# Substitutions in a minibinder against endoribonuclease YbeY

Target, endoribonuclease YbeY from Francisellaceae: MKRKLKMDNLNINFINDDEHPIPSQDLLLKCLQLVADKHHISHAEVNLNIVSNDEIQQINKQFRNKDKPTNIISFEFEKPQGLPDDIANDFLGDIVIAPAVLENEAKEQNKEINDHWQHIFIHGLLHLLGYDHQDDQEAEVMENLEIQLLAQLGIANPYIEQENQNGR

Starting minibinder, 83 residues: MKRELFGEAELEYENGTILIIRLYKEKDTYVGYLEVQYPDKIAENLIARDTEESLEFKAKRVFKVFKHQKGFKSVKLPFDVFQ

Computed backbone of the complex, before any changes:
Amino acid sequence: MKRKLKMDNLNINFINDDEHPIPSQDLLLKCLQLVADKHHISHAEVNLNIVSNDEIQQINKQFRNKDKPTNIISFEFEKPQGLPDDIANDFLGDIVIAPAVLENEAKEQNKEINDHWQHIFIHGLLHLLGYDHQDDQEAEVMENLEIQLLAQLGIANPYIEQENQNGR
Amino acid sequence: MKRELFGEAELEYENGTILIIRLYKEKDTYVGYLEVQYPDKIAENLIARDTEESLEFKAKRVFKVFKHQKGFKSVKLPFDVFQ
Repeated sequence: MKRKLKMDNLNINFINDDEHPIPSQDLLLKCLQLVADKHHISHAEVNLNIVSNDEIQQINKQFRNKDKPTNIISFEFEKPQGLPDDIANDFLGDIVIAPAVLENEAKEQNKEINDHWQHIFIHGLLHLLGYDHQDDQEAEVMENLEIQLLAQLGIANPYIEQENQNGR
Repeated sequence: MKRELFGEAELEYENGTILIIRLYKEKDTYVGYLEVQYPDKIAENLIARDTEESLEFKAKRVFKVFKHQKGFKSVKLPFDVFQ
């Protein structure tokens, strides 16, 4: 069953058929609001797919050729030829998250689970907008933006406590 | 060479748009297309050419994307692949 959460013209379609535990929908909508405001986006829609570790592993294998679980995968929307403007006009794409991966990461990194969710979701939203981290310059741009947005949520810089940052 | 239709989903929108996903078996490969009809125009978009398992996986993702769009009205599923 599709659950639609709307704040003005910003929407997340929550797709969680197996009812995995996730943070409140308002917590995640705040992330979309901040990203949209930063980019002067007044209308946006995102599908958020909540899946198991096995499911995200299969998605990772089929689309990214990596046969292992991951925390998040973002699918930028490419409009099909012939699609009229009033279908998917505000659609940014799909985000797929495995909550169990996020829970393990938060435990291992000694982070509050909701803070970690907001960081990872913002990360995925920035990918939908075309940000990447293929080289050091792109990574710095994307990470600095994440830090700025997380600060507005009262969340500490998630990149400060990494001991071994060489080799990134 | 003969190709065999083995999967299809038809999605209708309130504005009259019809999206049709079609999956075909060819000799040694599988191919899927997304057809867009609106209103007097037809456009075809390649989904993938792949193994059966990978194509079905990718086509089901396309189906899910469009099923959750604003203005979605109804769906017809003449094949079991999308049920």

The site had two parts. The binder's strands and loops covered a largely nonpolar target stretch from Pro80 to Ile87. Its helix lay against the target helix bearing Gln58, Gln62 and Phe63, and against target strands bearing Ile15, Phe75 and Asp94. All structures and binding outcomes described here came from computation, and none was measured.

## 1. N45E/F66L

With N45E/F66L, computed binding went down sharply, and the variant could not be placed reliably. In the baseline, binder Asn45 had hydrogen-bonded to the backbone of target Gln81, while binder Phe66 met target Phe77, Pro80 and Leu83. Disturbing either may have been responsible.

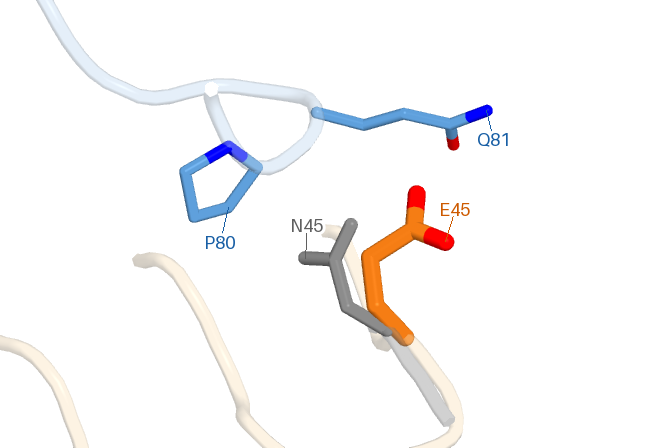
N45E laid onto the earlier design's pose, with the old side chain gray, the new one orange, and target Pro80 and Gln81 blue. Each close-up shows one of several predicted models, with close polar atoms joined by dashes; the text follows the consensus of the predictions, so the two can differ.

## 2. N45Q/S54A

N45Q/S54A was predicted to bind far more weakly than the baseline. No dependable complex emerged. Glutamine kept the amide of binder Asn45 but lengthened its reach, and alanine removed the hydroxyl that had bonded to target Gln62.

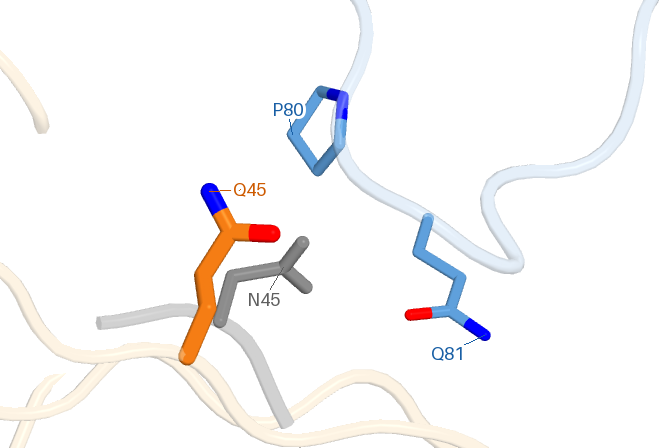
N45Q beside target Pro80 and Gln81.

## 3. Y13L/S54L

Predicted affinity decreased greatly with Y13L/S54L. The substitutions removed a ring that had rested on target Ile87 and the hydroxyl facing target Gln62. The binding mode was uncertain, so the leucines' contacts could not be assessed.

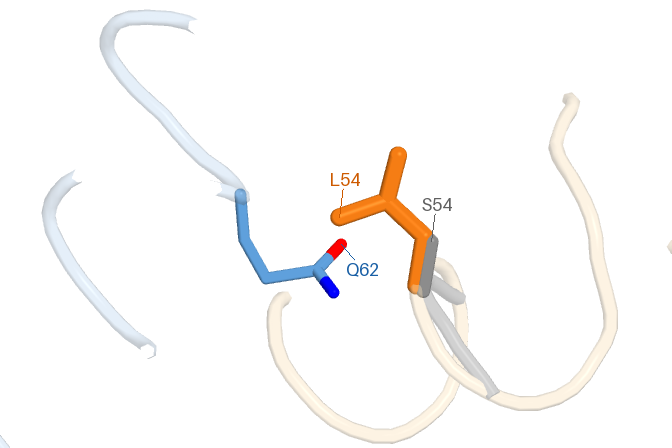
S54L laid onto the earlier design's pose, beside target Gln62.

## 4. N45S/K58L/R61K

N45S/K58L/R61K was far inferior by the score and gave no trustworthy arrangement. Binder Lys58 and Arg61 had both touched target Phe63, with the arginine also reaching Phe75 and forming a salt bridge to Asp94. Keeping a positive charge at position 61 was not enough in this combination.

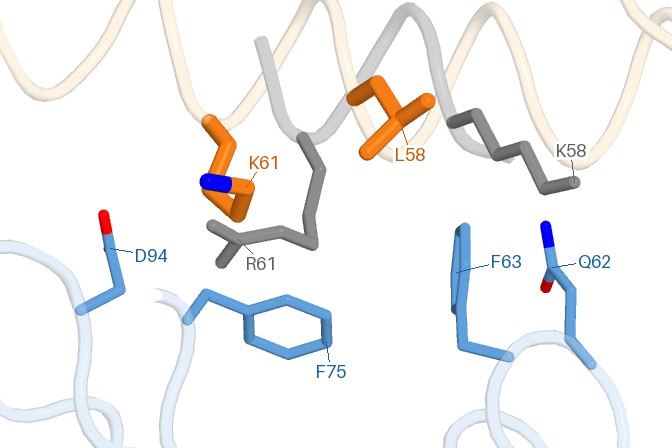
R61K and K58L with target Gln62, Phe63, Phe75 and Asp94.

## 5. L19A/S54Q/F66L

L19A/S54Q/F66L was predicted to weaken binding severely, leaving the starting design as the baseline. Binder Leu19 and Phe66 had both contacted target Leu83, so shrinking them may have cost nonpolar packing. The modelled placement was too doubtful to confirm this.

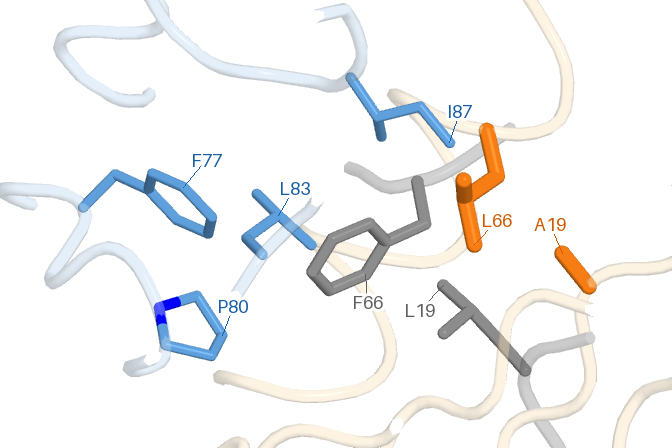
F66L and L19A with target Phe77, Pro80, Leu83 and Ile87.

## 6. F63L/Q69M

Computed binding went up with F63L/Q69M, which became the baseline. Binder Gln69 had touched target Ala88 and Phe91, whereas methionine lay against Ile87 and Phe91, plausibly a better match for that hydrophobic patch. The backbone of binder Val65 also gained a hydrogen bond to target Asn47. Binder position 63 made no lasting target contact in either form, though an indirect contribution remained possible.

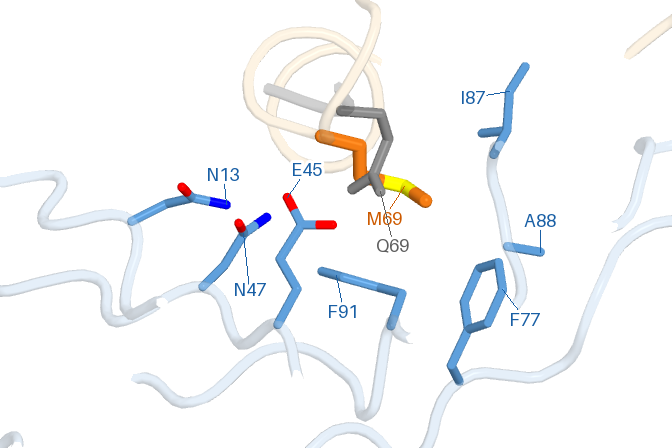
Q69M with target Asn13, Glu45, Asn47, Phe77, Ile87, Ala88 and Phe91.

## 7. F57T/V65T

F57T/V65T was predicted to bind more tightly and was carried forward. Binder Thr65 kept valine's contacts with target Asn47, Phe91 and Asp94 and added a hydrogen bond to Asp94. Threonine resembles valine in shape, so it probably gave the carboxylate a partner without upsetting the fit. At binder position 57, the smaller side chain stopped packing against target Gln58 and Ile59 but retained Gln62 and Phe63. Neither substitution was tested alone.

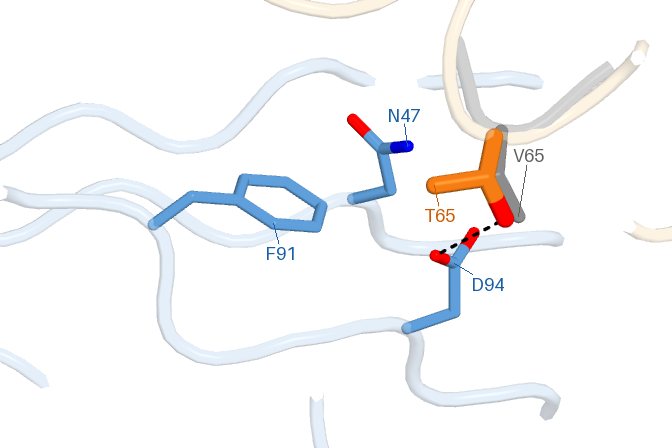
V65T with target Asn47, Phe91 and Asp94.

## 8. E12K/R61F/Q83N

Predicted affinity increased with E12K/R61F/Q83N, and all three substitutions entered the baseline. Binder Phe61 gave up arginine's salt bridge to target Asp94 and instead packed against Asp94 and Val96, while keeping Phe63 and Phe75. A ring may have suited this largely hydrophobic pocket better, especially with binder Thr65 already bonding to the aspartate.

Binder Glu53 also gained a hydrogen bond to target Gln58. Binder positions 12 and 83 had no persistent target contacts, but their share of the gain could not be separated out.

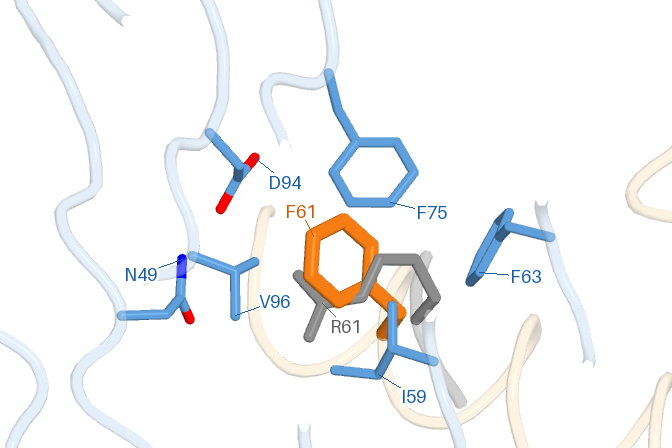
R61F with target Asn49, Ile59, Phe63, Phe75, Asp94 and Val96.

## 9. Y13L/Y38I/S54Y

Y13L/Y38I/S54Y was inferior to the new baseline by the score. Binder Leu13 and Ile38 still met target Ile87 and Pro84, respectively. Binder Tyr54 reached target Phe63 but lacked serine's hydrogen bond to Gln62, and binder Phe61 lost contact with target Phe63. The bulky tyrosine may have competed for that surface.

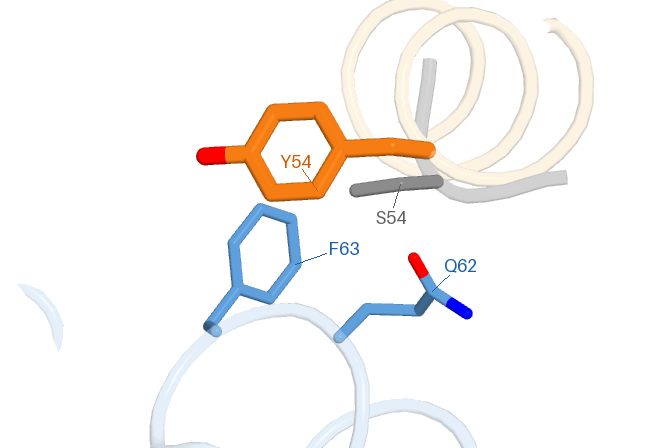
S54Y beside target Gln62 and Phe63.

## 10. V36Y/E53S/F61Q

V36Y/E53S/F61Q sent computed binding steeply down. Binder Gln61 retained target Phe63 but lost Phe75, Asp94 and Val96, and binder Ser53 lost glutamate's hold on target Gln58 and Gln62. Binder Tyr36 still touched target Gly82 and Leu83, so the helix substitutions seemed the likelier cause.

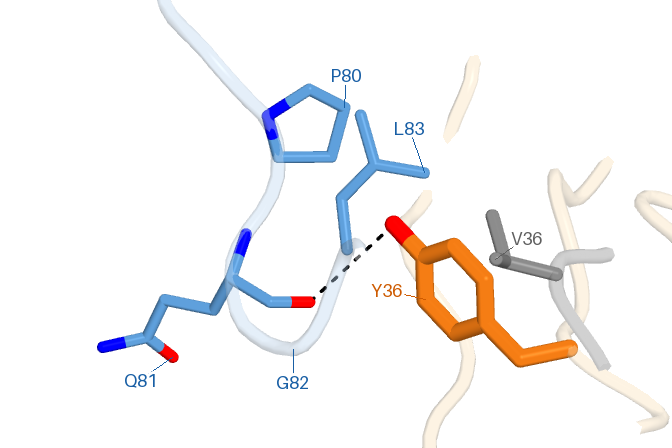
V36Y with target Pro80, Gln81, Gly82 and Leu83.

## 11. N45D/K64I

N45D/K64I left predicted affinity essentially unchanged and was not adopted. Binder Asp45, similar in size to asparagine, preserved the existing contacts and added a hydrogen bond to target Gln81. Binder Ile64 lost lysine's salt bridge to target Glu55 and only grazed Ile15, Asn47 and Asn49. A gain and a loss may have cancelled, or both may have been minor.

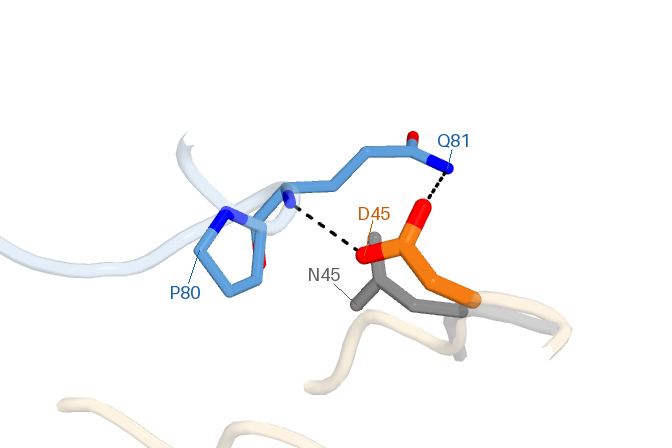
N45D beside target Pro80 and Gln81.

## 12. T17D/Y38V

T17D/Y38V was predicted to weaken binding. Both positions still touched target Pro84, but binder Asp17 brought a negative charge near target Asp86, which lost its hydrogen bond from binder Asn15. Repulsion was a plausible cause, although removing the tyrosine ring could also have mattered.

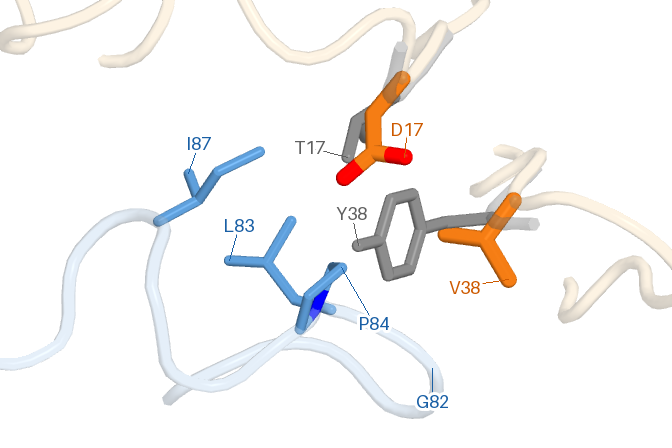
T17D and Y38V with target Gly82, Leu83, Pro84 and Ile87.

## 13. L19S/H68F

For L19S/H68F, predicted affinity decreased. Binder Phe68 kept histidine's contacts with target Asn13 and Ile15, and binder Ser19 lost only a marginal contact with target Leu83. These local changes explained little, though elsewhere the salt bridge from binder Lys64 to target Glu55 disappeared.

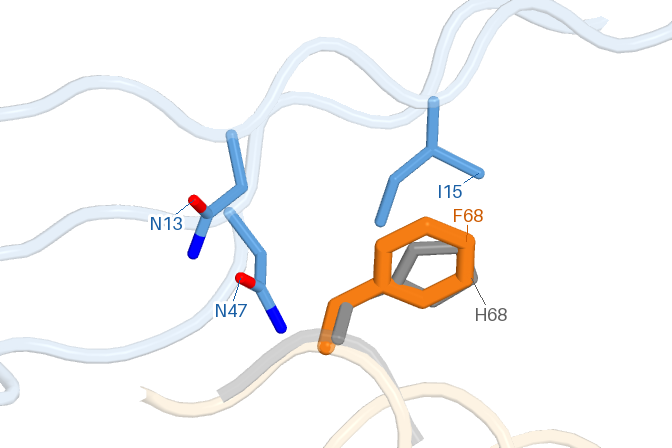
H68F with target Asn13, Ile15 and Asn47.

## 14. F66M/H68A

The F66M/H68A variant was predicted to bind much more weakly. Binder Met66 reached target Pro80 but no longer Phe77, suggesting that the aromatic pairing had been useful. Binder Ala68 still contacted target Asn13 and Ile15, while the backbone of binder Lys70 lost its hydrogen bond to target Glu45.

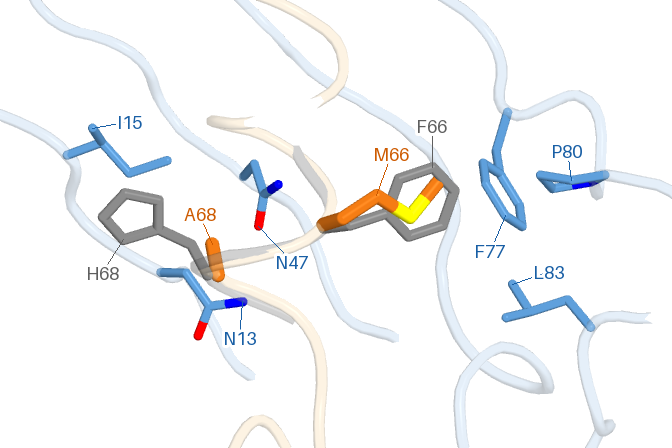
H68A and F66M with target Asn13, Ile15, Asn47, Phe77, Pro80 and Leu83.

## 15. N45L/T57V

Computed binding went down with N45L/T57V. Binder Leu45 kept target Pro80 but could not hydrogen-bond to the Gln81 backbone. Binder Val57 touched target Gln58 and Gln62 without the hydrogen bond that threonine made to Gln58 in the baseline. Either lost polar contact could have accounted for the decline.

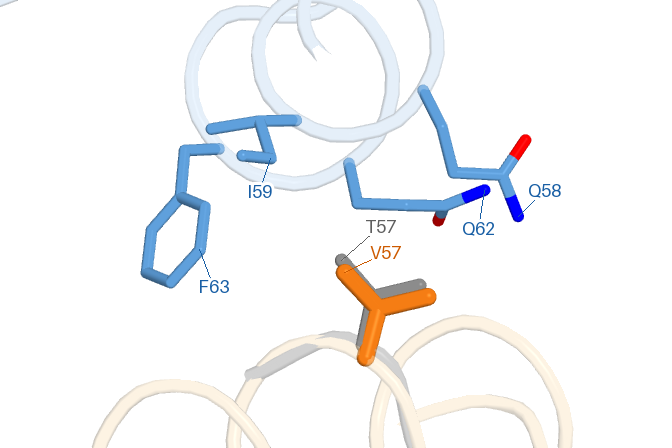
T57V with target Gln58, Ile59, Gln62 and Phe63.

## 16. T65L/M69F

By the score, T65L/M69F was far inferior. Binder Leu65 lay against target Phe77 and Phe91, losing the hydrogen bonds to Asn47 and Asp94. Binder Phe69 added target Ala88 to methionine's contacts, but the backbone bond from binder His68 to target Asn13 vanished. The extra bulk may have pushed this end of the helix off the target strands.

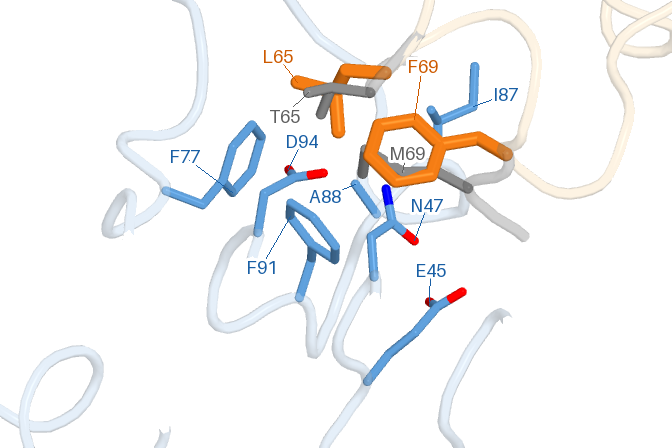
M69F and T65L with target Glu45, Asn47, Phe77, Ile87, Ala88, Phe91 and Asp94.

## 17. L19E/E53D

L19E/E53D brought a large decrease in predicted affinity. Binder Asp53 kept glutamate's charge but lost target Gln58 and Gln62, probably because it was too short. Binder Glu19 brushed target Pro80 instead of Leu83, and a charge beside this nonpolar loop may have been costly.

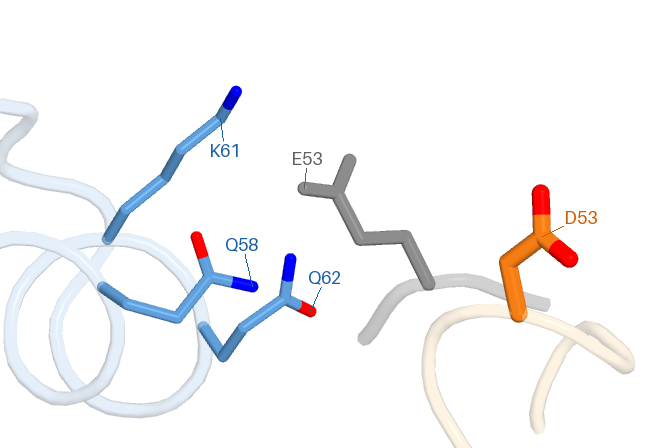
E53D with target Gln58, Lys61 and Gln62.

## The best design and what the target favored

Variant 8 was the best overall. It carried E12K/F57T/R61F/F63L/V65T/Q69M/Q83N and was predicted to bind far more tightly than the start, with a confidently modelled interface.

Final sequence: MKRELFGEAELKYENGTILIIRLYKEKDTYVGYLEVQYPDKIAENLIARDTEESLETKAKFVLKTFKHMKGFKSVKLPFDVFN

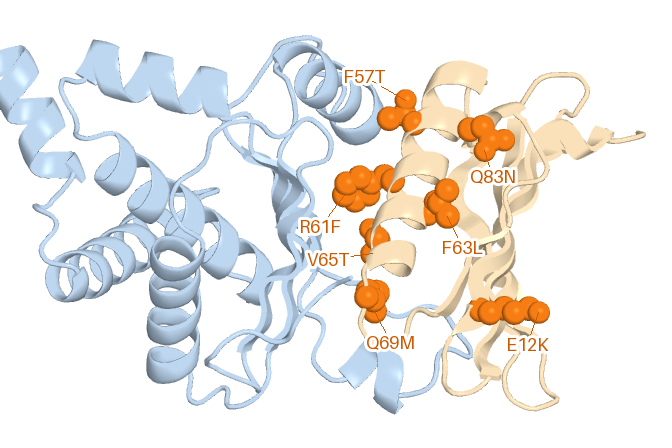
The whole final complex, with the target pale blue, the binder pale orange and side chains differing from the start as orange spheres.

Because substitutions always came in groups, preferences at single positions were inferences. The predictions favored aromatic rings at binder position 61, against target Phe63, Phe75 and Val96, and at 66, against target Phe77 and Pro80. A flexible hydrophobic side chain at binder position 69 suited target Ile87 and Phe91.

Around this core, they favored polar binder residues of the appropriate length: Thr65 for target Asp94; Glu53, Ser54 and Thr57 for target Gln58 and Gln62; and asparagine, or possibly aspartate, at 45 for the target Gln81 backbone. They disfavored variants with acidic residues at binder positions 17 or 19, extra bulk at 54 or 65, a shorter side chain at 53, or loss of the rings at 61 or 66.